# Mutating a nanobody against a Bacteroides DUF3788 family protein

A single loop arginine stands out on the target, a DUF3788 family protein from unclassified Bacteroides, because three side chains of the starting nanobody converge on it. All structures and binding effects described here are computed, not measured, and may be mistaken.

Target sequence: MSENVFLSKDVNPTEELIKANLADNYAQLEEIRKFIDDTFGETLEEWKNYGEKIGWLLKKLYKKRNLFFITVCDGYFNVTFVFGDKAVDSIVDSEISPSLKTALMEARKYAEGRGLSIKVEDDIYLPDIKKLLQIKVNN

Starting nanobody: EVKLVESGGGLVQPGGSLRLSCAASGSISSFQYIGWYRQTPGKQRDLVADIDPSGGTTYGDSVKGRFTISRDNTKNTVYLQMNSLKPEDTAVYYCYGDLSFFERYWGQGTQVTVSS

In silico complex, binder last:
Amino acid sequence: MSENVFLSKDVNPTEELIKANLADNYAQLEEIRKFIDDTFGETLEEWKNYGEKIGWLLKKLYKKRNLFFITVCDGYFNVTFVFGDKAVDSIVDSEISPSLKTALMEARKYAEGRGLSIKVEDDIYLPDIKKLLQIKVNN
Amino acid sequence: EVKLVESGGGLVQPGGSLRLSCAASGSISSFQYIGWYRQTPGKQRDLVADIDPSGGTTYGDSVKGRFTISRDNTKNTVYLQMNSLKPEDTAVYYCYGDLSFFERYWGQGTQVTVSS
């Protein structure tokens, strides 16, 4: 069950609130941010509220492309990618965890692509997220 | 803001038929997927059927061959024809529509009860 802690459009997310809600897993978010900075350079973060049921999502932008969305939850976060067909093909051929490949292949196709949401409650999926970021940028 | 309003639910005997309607406040051709989910108490909502702008349909395995989804773009309405109803089809049926990956709308639900 995904439960965004930032639902109200009247309360803007702050870094202090992110750290408080993620607790030990704030380190995982910081590792992802560092990887992006080290690998891709100039990127932007932008909060956007997608309505009362979805709430605030953190968008990570590279050269005006949305790399992924982050949903901050109580004690964990979700990283959501949206992949076009070329990226999906690359992921299927890659060494990404089989469970993530299965989730992606079962995902419904939208005009903007297929969604893949990864729950980050420890460091198990960090290597996959780093590989997915590289695939996203290259496709 | 898009609103979806269901109608046509009710009580029916096993083997019977019902037709559900879902009227949208905006153009249904704007939805990438529009259709129906159902929910029994204590369970998550399951896809029943939906239809895309090109007329492509998807059906849940348990209803395939018995249910038919259709749409009328001029009335902004989606229909679910449910034939050969079984007690296991008893649920609240929700109309839904996806404008995009992140933008889904739900109706209030209509009860369908299949009981002898």
């Amino acid at each position: 069950m995904s439960e965004n802690v930032f639902l109200s459009k009247d309360v803007n997310p702050t870094e202090e609130l992110i750290k408080a809600n993620l607790a030990d897993n704030y380190a995982q978010l910081e590792e992802i941010r560092k990887f992006i900075d080290d690998t891709f350079g100039e990127t932007l973060e932008e909060w956007k509220n997608y309505g009362e049921k979805i709430g605030w999502l953190l968008k990570k932008l590279y050269k005006k492309r949305n790399l992924f969305f982050i949903t901050v939850c109580d004690g964990y976060f979700n990283v959501t990618f949206v992949f076009g067909d070329k990226a999906v093909d690359s992921i299927v051929d890659s060494e990404i965890s089989p469970s993530l490949k299965t989730a992606l292949m079962e995902a419904r196709k939208y005009a903007e692509g297929r969604g893949l949401s990864i729950k980050v409650e420890d460091d198990i999926y960090l290597p996959d997220i780093k590989k997915l970021l590289q695939i996203k940028v290259n496709n | 803001e898009v609103k979806l309003v269901e109608s046509g639910g009710g009580l029916v005997q096993p083997g019977g038929s019902l037709r559900l309607s879902c009227a949208a406040s905006g153009s249904i051709s704007s939805f990438q997927y529009i259709g129906w989910y159902r929910q029994t108490p204590g369970k998550q909502r399951d896809l029943v059927a939906d239809i895309d702008p090109s007329g492509g349909t998807t059906y849940g395995d348990s209803v395939k061959g018995r249910f038919t989804i259709s749409r009328d773009n001029t009335k902004n309405t989606v229909y679910l024809q449910m034939n050969s109803l079984k007690p296991e089809d008893t649920a609240v049926y929700y109309c839904y529509g996806d404008l995009s990956f992140f933008e889904r709308y739900w109706g209030q639900g209509t009860q369908v009860t299949v009981s002898s």

Numbering is sequential along each chain and follows no antibody scheme. The arginine, target Arg108, belongs to a loop that runs through Tyr110 to Gly113. Nearby lie target strand residues, including Leu57, Phe69 and Val82, and a second loop spanning Tyr50 to Ile54. Each round mutates the parent sequence, meaning the best design so far, and is compared with it.

## Round 1: Asp50Gly

If we introduce Asp50Gly, we see far looser predicted binding. Binder Asp50, in CDR2, forms a salt bridge with target Arg108, whereas the glycine variant has no reliable modelled placement. Removing the side chain with nothing to compensate probably leaves the arginine poorly supported.

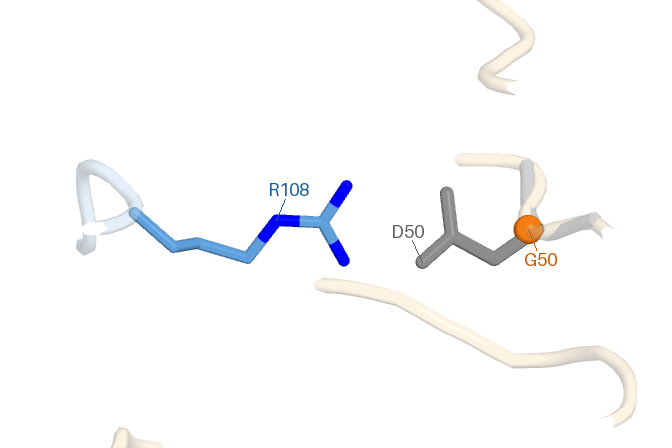
Asp50Gly overlaid on the parent complex near target Arg108, with the old side chain gray, the new residue orange and target residues blue. Dashes in these pictures mark polar contacts in a single prediction; some don't hold up in repeat predictions, and the text doesn't count them.

## Round 2: Tyr33Lys/Ser100Met

The interaction made by the Tyr33Lys/Ser100Met variant is predicted to lose much strength against the parent sequence. Binder Tyr33, in CDR1, lies against target Arg108, Lys109 and Tyr110 and hydrogen bonds to the Lys109 backbone. Binder Ser100, in CDR3, only grazes target Tyr110 and Glu112. The variant cannot be placed with confidence, and the two mutations' effects are inseparable here.

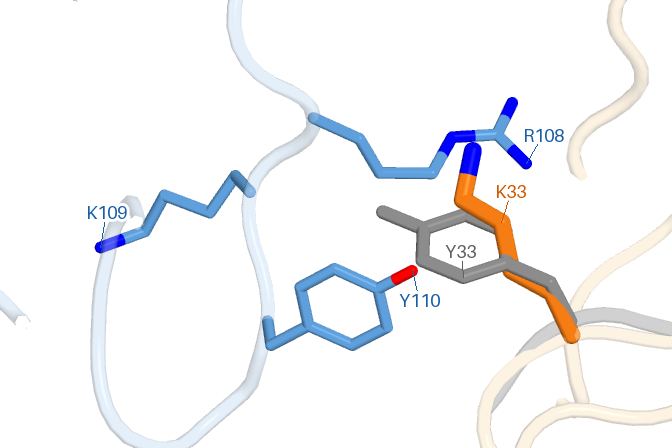
Tyr33Lys overlaid on the parent complex beside target Arg108, Lys109 and Tyr110.

## Round 3: Ser100Arg

The predicted effect of Ser100Arg on target engagement is a large reduction. Arginine might be expected to pair with target Glu112, but no dependable complex emerges. The serine's slight contact may conceal a shortage of room.

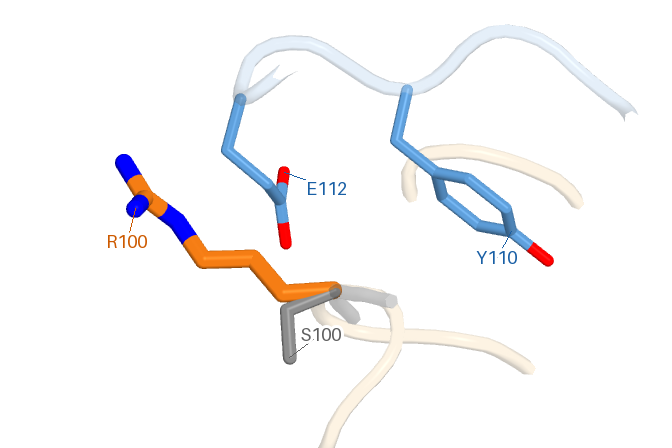
Ser100Arg overlaid on the parent complex near target Tyr110 and Glu112.

## Round 4: Tyr33Leu

With Tyr33Leu, we see much looser modelled binding. Leucine is hydrophobic but lacks the flat ring that rests along target Arg108 to Tyr110 and the hydroxyl that can bond to the backbone. Its binding arrangement is uncertain, suggesting that nonpolar bulk alone is insufficient.

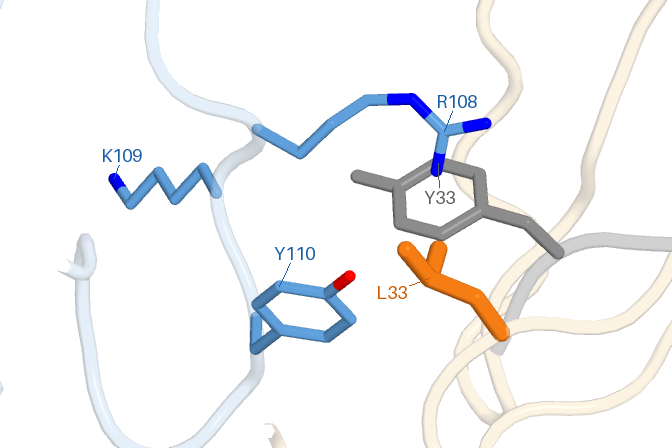
Tyr33Leu beside target Arg108, Lys109 and Tyr110.

## Round 5: Ser100Ile

The Ser100Ile variant's computed interaction is far weaker than that of the parent sequence. The light touch on target Tyr110 and Glu112 gives way to an unresolved interface. Since isoleucine is uncharged, size seems a likelier obstacle than charge.

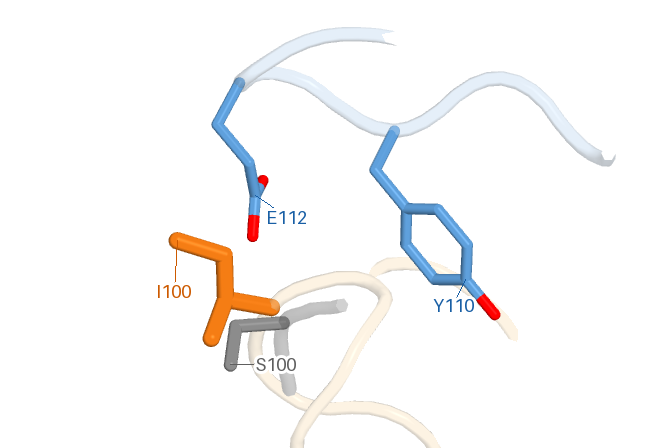
Ser100Ile overlaid on the parent complex near target Tyr110 and Glu112.

## Round 6: Ser100Gly

Ser100Gly leaves predicted target engagement comparable to the parent sequence. Glycine brushes target Tyr110 and Glu112 as serine does, and binder Phe102 picks up contact with target Ile54. The hydroxyl appears dispensable, but with no clear gain, serine stays.

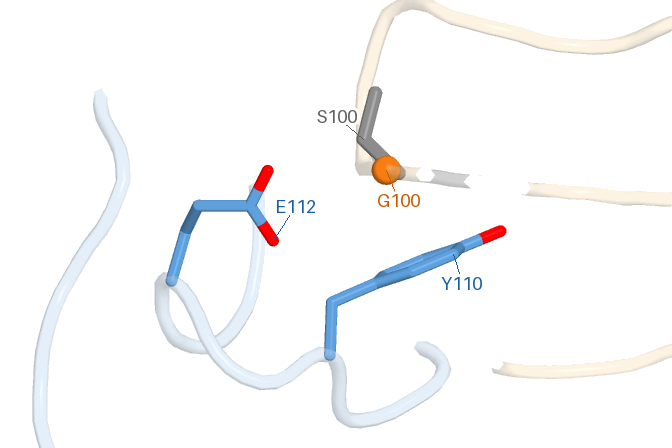
Ser100Gly near target Tyr110 and Glu112.

## Round 7: Tyr33Gln/Ser100Lys

If we introduce Tyr33Gln/Ser100Lys, predicted binding loosens greatly, and the variant finds no convincing position on the target. Glutamine gives up the ring lying against target Arg108 to Tyr110, while lysine lengthens a side chain that seems best kept small. Either could be responsible.

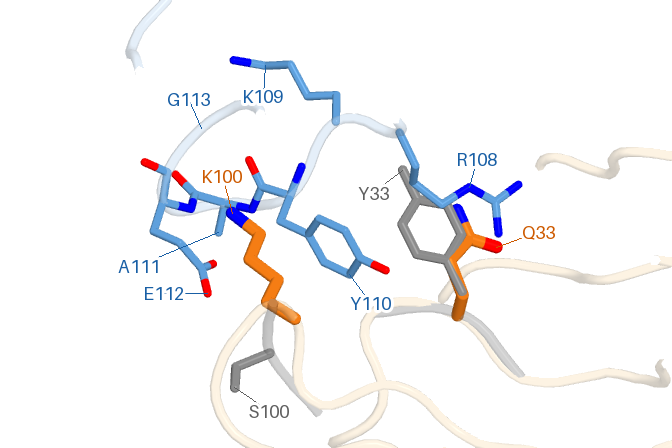
Tyr33Gln/Ser100Lys overlaid on the parent complex along target Arg108 to Gly113.

## Round 8: Phe102Pro

The interaction made by the Phe102Pro variant loses predicted strength against the parent sequence. Binder Phe102, in CDR3, nestles against target Tyr50, Leu57, Phe69 and Thr80. Proline retains only Tyr50 and Phe69. It probably reaches too little of this hydrophobic patch and may also constrain the loop.

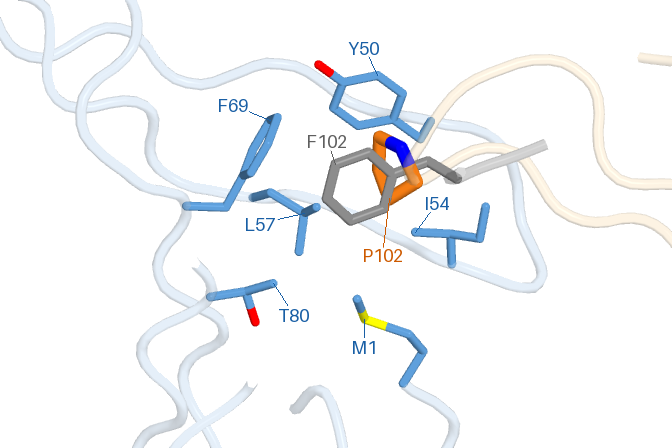
Phe102Pro among target Tyr50, Ile54, Leu57, Phe69 and Thr80.

## Round 9: Gln32Asn/Ser54Asp

Under Gln32Asn/Ser54Asp, modelled target engagement falls sharply. Binder Gln32, in CDR1, contacts target Tyr110 and Ala111 and hydrogen bonds to Glu112 and the Ala111 backbone. Binder Ser54, in CDR2, makes no consistent contact. The variant's placement is unreliable. The shorter asparagine may miss those hydrogen bonds, although the added negative charge could also matter.

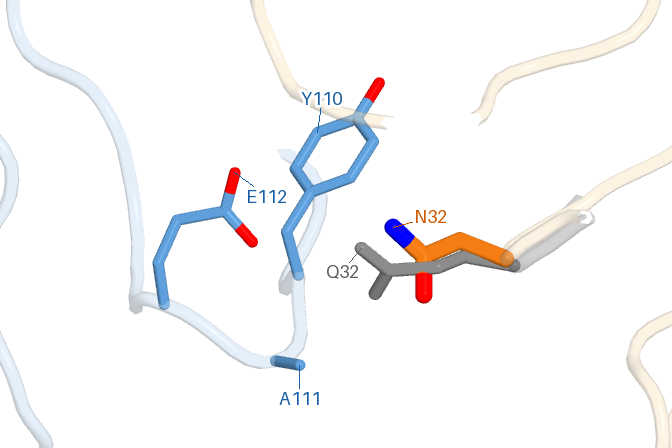
Gln32Asn overlaid on the parent complex beside target Tyr110, Ala111 and Glu112.

## Round 10: Tyr33Ile

Introducing Tyr33Ile gives far looser predicted binding. As with leucine, no trustworthy complex replaces the contacts with target Arg108 to Tyr110. A branched aliphatic group seems a poor substitute for the ring and its hydroxyl.

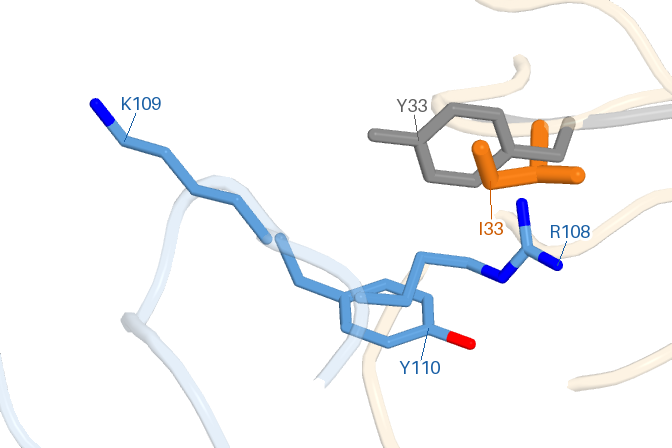
Tyr33Ile beside target Arg108, Lys109 and Tyr110.

## Round 11: Tyr33Asn

The Tyr33Asn variant is computed to lose much of the parent sequence's strength, and its interface is undefined. Asparagine can donate hydrogen bonds, but it probably falls short of the target Lys109 backbone and offers little packing surface. Tyrosine supplies reach, surface and a donor together.

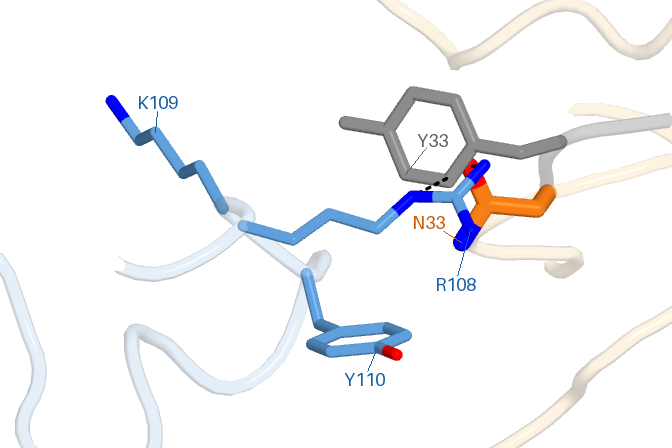
Tyr33Asn beside target Arg108, Lys109 and Tyr110.

## Round 12: Thr58Tyr/Phe102Val

The predicted effect of Thr58Tyr/Phe102Val is greatly reduced engagement. Binder Thr58, in CDR2, hydrogen bonds to target Arg108, and binder Phe102 covers the patch around target Leu57. The variant yields no credible arrangement. Tyrosine might crowd the arginine or valine might underfill the patch, but neither is tested alone.

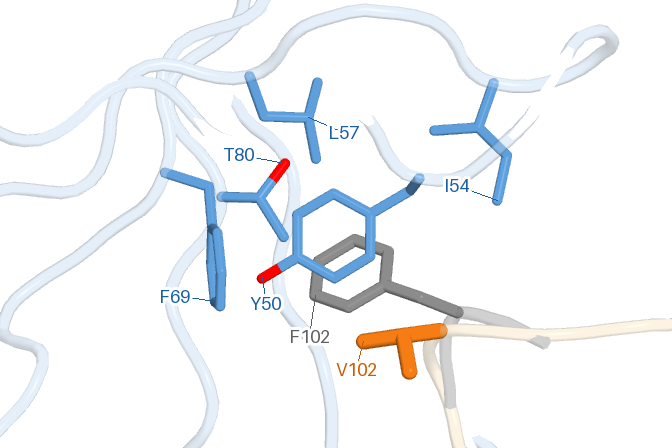
Phe102Val overlaid on the parent complex among target Tyr50, Ile54, Leu57, Phe69 and Thr80.

## Round 13: Phe102Ile

If we introduce Phe102Ile, we see tighter predicted binding. Isoleucine gives up target Thr80 but keeps Tyr50, Phe69 and, unlike proline, Leu57. Binder Glu1, in the framework, gains a hydrogen bond to the target Glu52 backbone, and binder Glu103 now rests on target Ile54. The smaller side chain may fill the patch while letting its neighbours settle closer. This variant becomes the parent sequence.

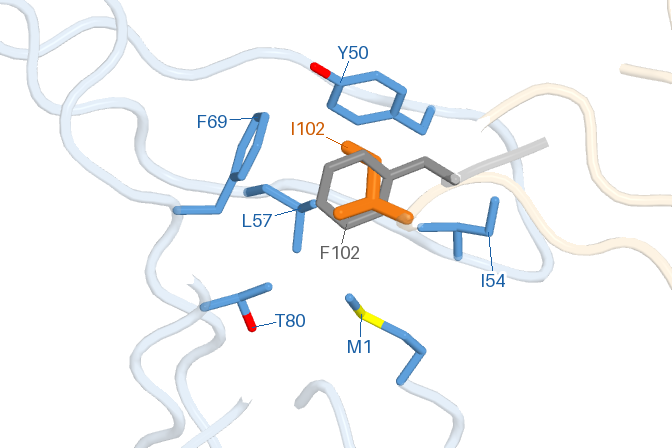
Phe102Ile among target Tyr50, Ile54, Leu57, Phe69 and Thr80.

## Round 14: Asp50Glu/Ser100Glu

The interaction made by the Asp50Glu/Ser100Glu variant is predicted to weaken greatly, and no secure binding mode is found. Glutamate at binder position 50 keeps the charge that pairs with target Arg108 but alters its reach. At binder position 100, it brings bulk and like charge near target Glu112. That could suffice, though the pairing prevents attribution.

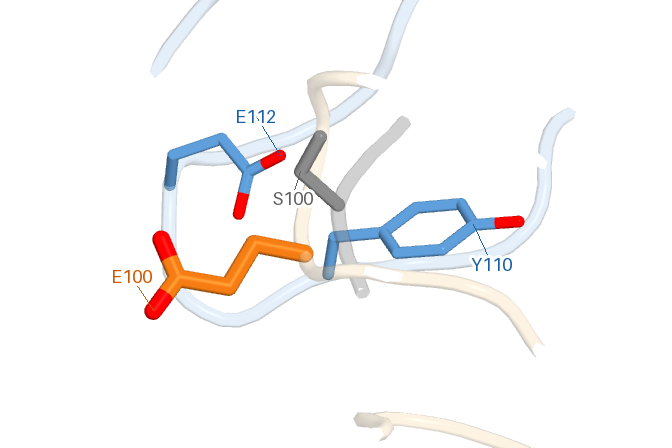
Ser100Glu overlaid on the parent complex near target Tyr110 and Glu112.

## Round 15: Phe101Ile

Phe101Ile improves modelled target engagement relative to the parent sequence. In that parent, binder Phe101 of CDR3 contacts target Thr80, Tyr110 and Gly115. Isoleucine leaves Thr80, keeps the other two and adds Val82, Glu112 and Arg114, while preserving its backbone hydrogen bond to Glu112. Its compact branch probably fits better between the target's loop and strands. The mutation is carried forward.

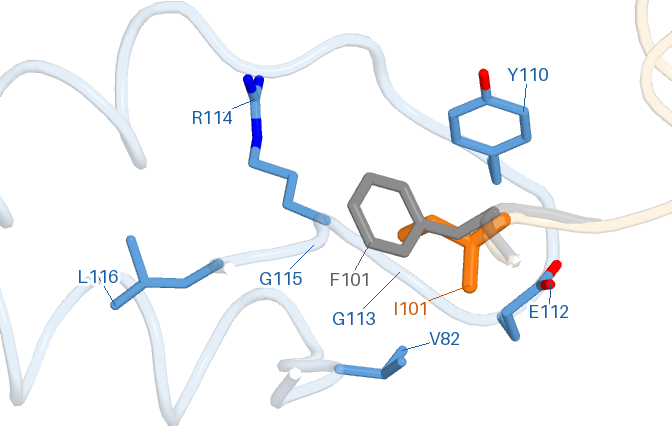
Phe101Ile among target Val82, Tyr110 and Glu112 to Leu116.

## Round 16: Glu103Val

With Glu103Val, we see steady predicted binding. Binder Glu103, in CDR3, lies against target Tyr50 and Ile54, whereas valine reaches only Tyr50. Binder Ile101 also loses target Gly115, and binder Tyr105 loses target Ile54. The contacts do not explain why these losses cost so little. Glutamate is retained.

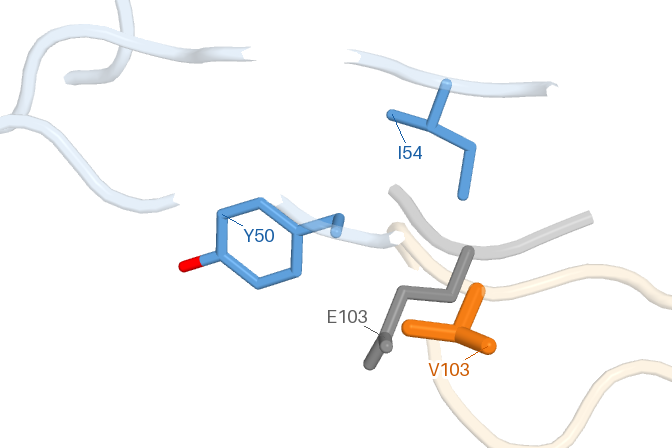
Glu103Val beside target Tyr50 and Ile54.

## Round 17: Asp50Tyr/Tyr96Gln

The interaction made by the Asp50Tyr/Tyr96Gln variant gains predicted strength over the parent sequence. Binder Asp50 gives up its salt bridge to target Arg108, and binder Tyr96, in CDR3, gives up its hydrogen bond to the same residue. Both replacements merely skim the arginine, which now forms a salt bridge with binder Asp98 of CDR3. Binder Gln32 also loses its packing against target Ala111.

Read alongside Asp50Gly, this suggests that the arginine needs a well-placed acidic partner, but not necessarily at binder position 50. Neither mutation can be credited alone, and both are kept.

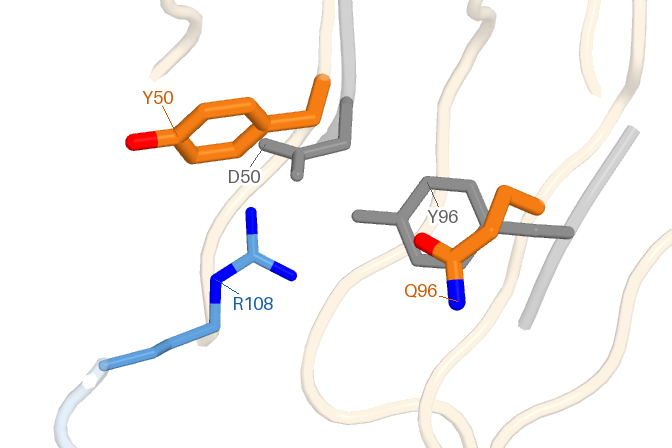
Asp50Tyr/Tyr96Gln around target Arg108.

## The resulting design

The best design overall carries Asp50Tyr/Tyr96Gln/Phe101Ile/Phe102Ile. It is predicted to bind far better than the starting nanobody, and its interface is modelled with confidence.

Final nanobody: EVKLVESGGGLVQPGGSLRLSCAASGSISSFQYIGWYRQTPGKQRDLVAYIDPSGGTTYGDSVKGRFTISRDNTKNTVYLQMNSLKPEDTAVYYCQGDLSIIERYWGQGTQVTVSS

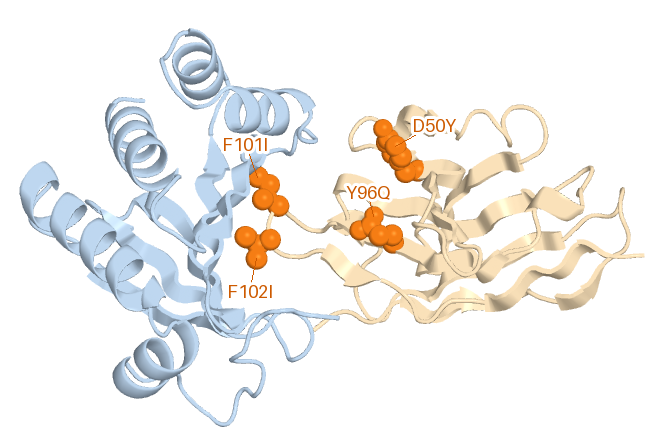
The whole final complex, with the target pale blue, the binder pale orange and side chains that differ from the start as orange spheres.

## What the predictions favor

Along the target loop from Arg108 to Glu112, the predictions favor tyrosine at binder position 33, providing both a broad ring and a backbone hydrogen bond. Aliphatic and small polar replacements fare badly. Binder Gln32 supplies hydrogen bonds to target Ala111 and Glu112, though its importance is not tested in isolation. Target Arg108 appears to need a carboxylate, finally provided by binder Asp98, which also packs against and hydrogen bonds to target Tyr110. Removing that charge partner without a substitute is best avoided.

At binder positions 101 and 102, the predictions favor isoleucine over phenylalanine. The first fits between target Val82 and Tyr110, and the second covers target Tyr50, Leu57 and Phe69, where proline does worse. Binder Glu103 and Tyr105 extend the interface to target Ile54, although position 103 tolerates valine. Binder Glu1 hydrogen bonds to the backbones of target Glu52 and Lys53, despite the nearby like charge of Glu52.

Binder position 100 is best kept as serine or glycine, since every variant with a larger side chain there, whether charged or hydrophobic, is predicted to bind far more weakly.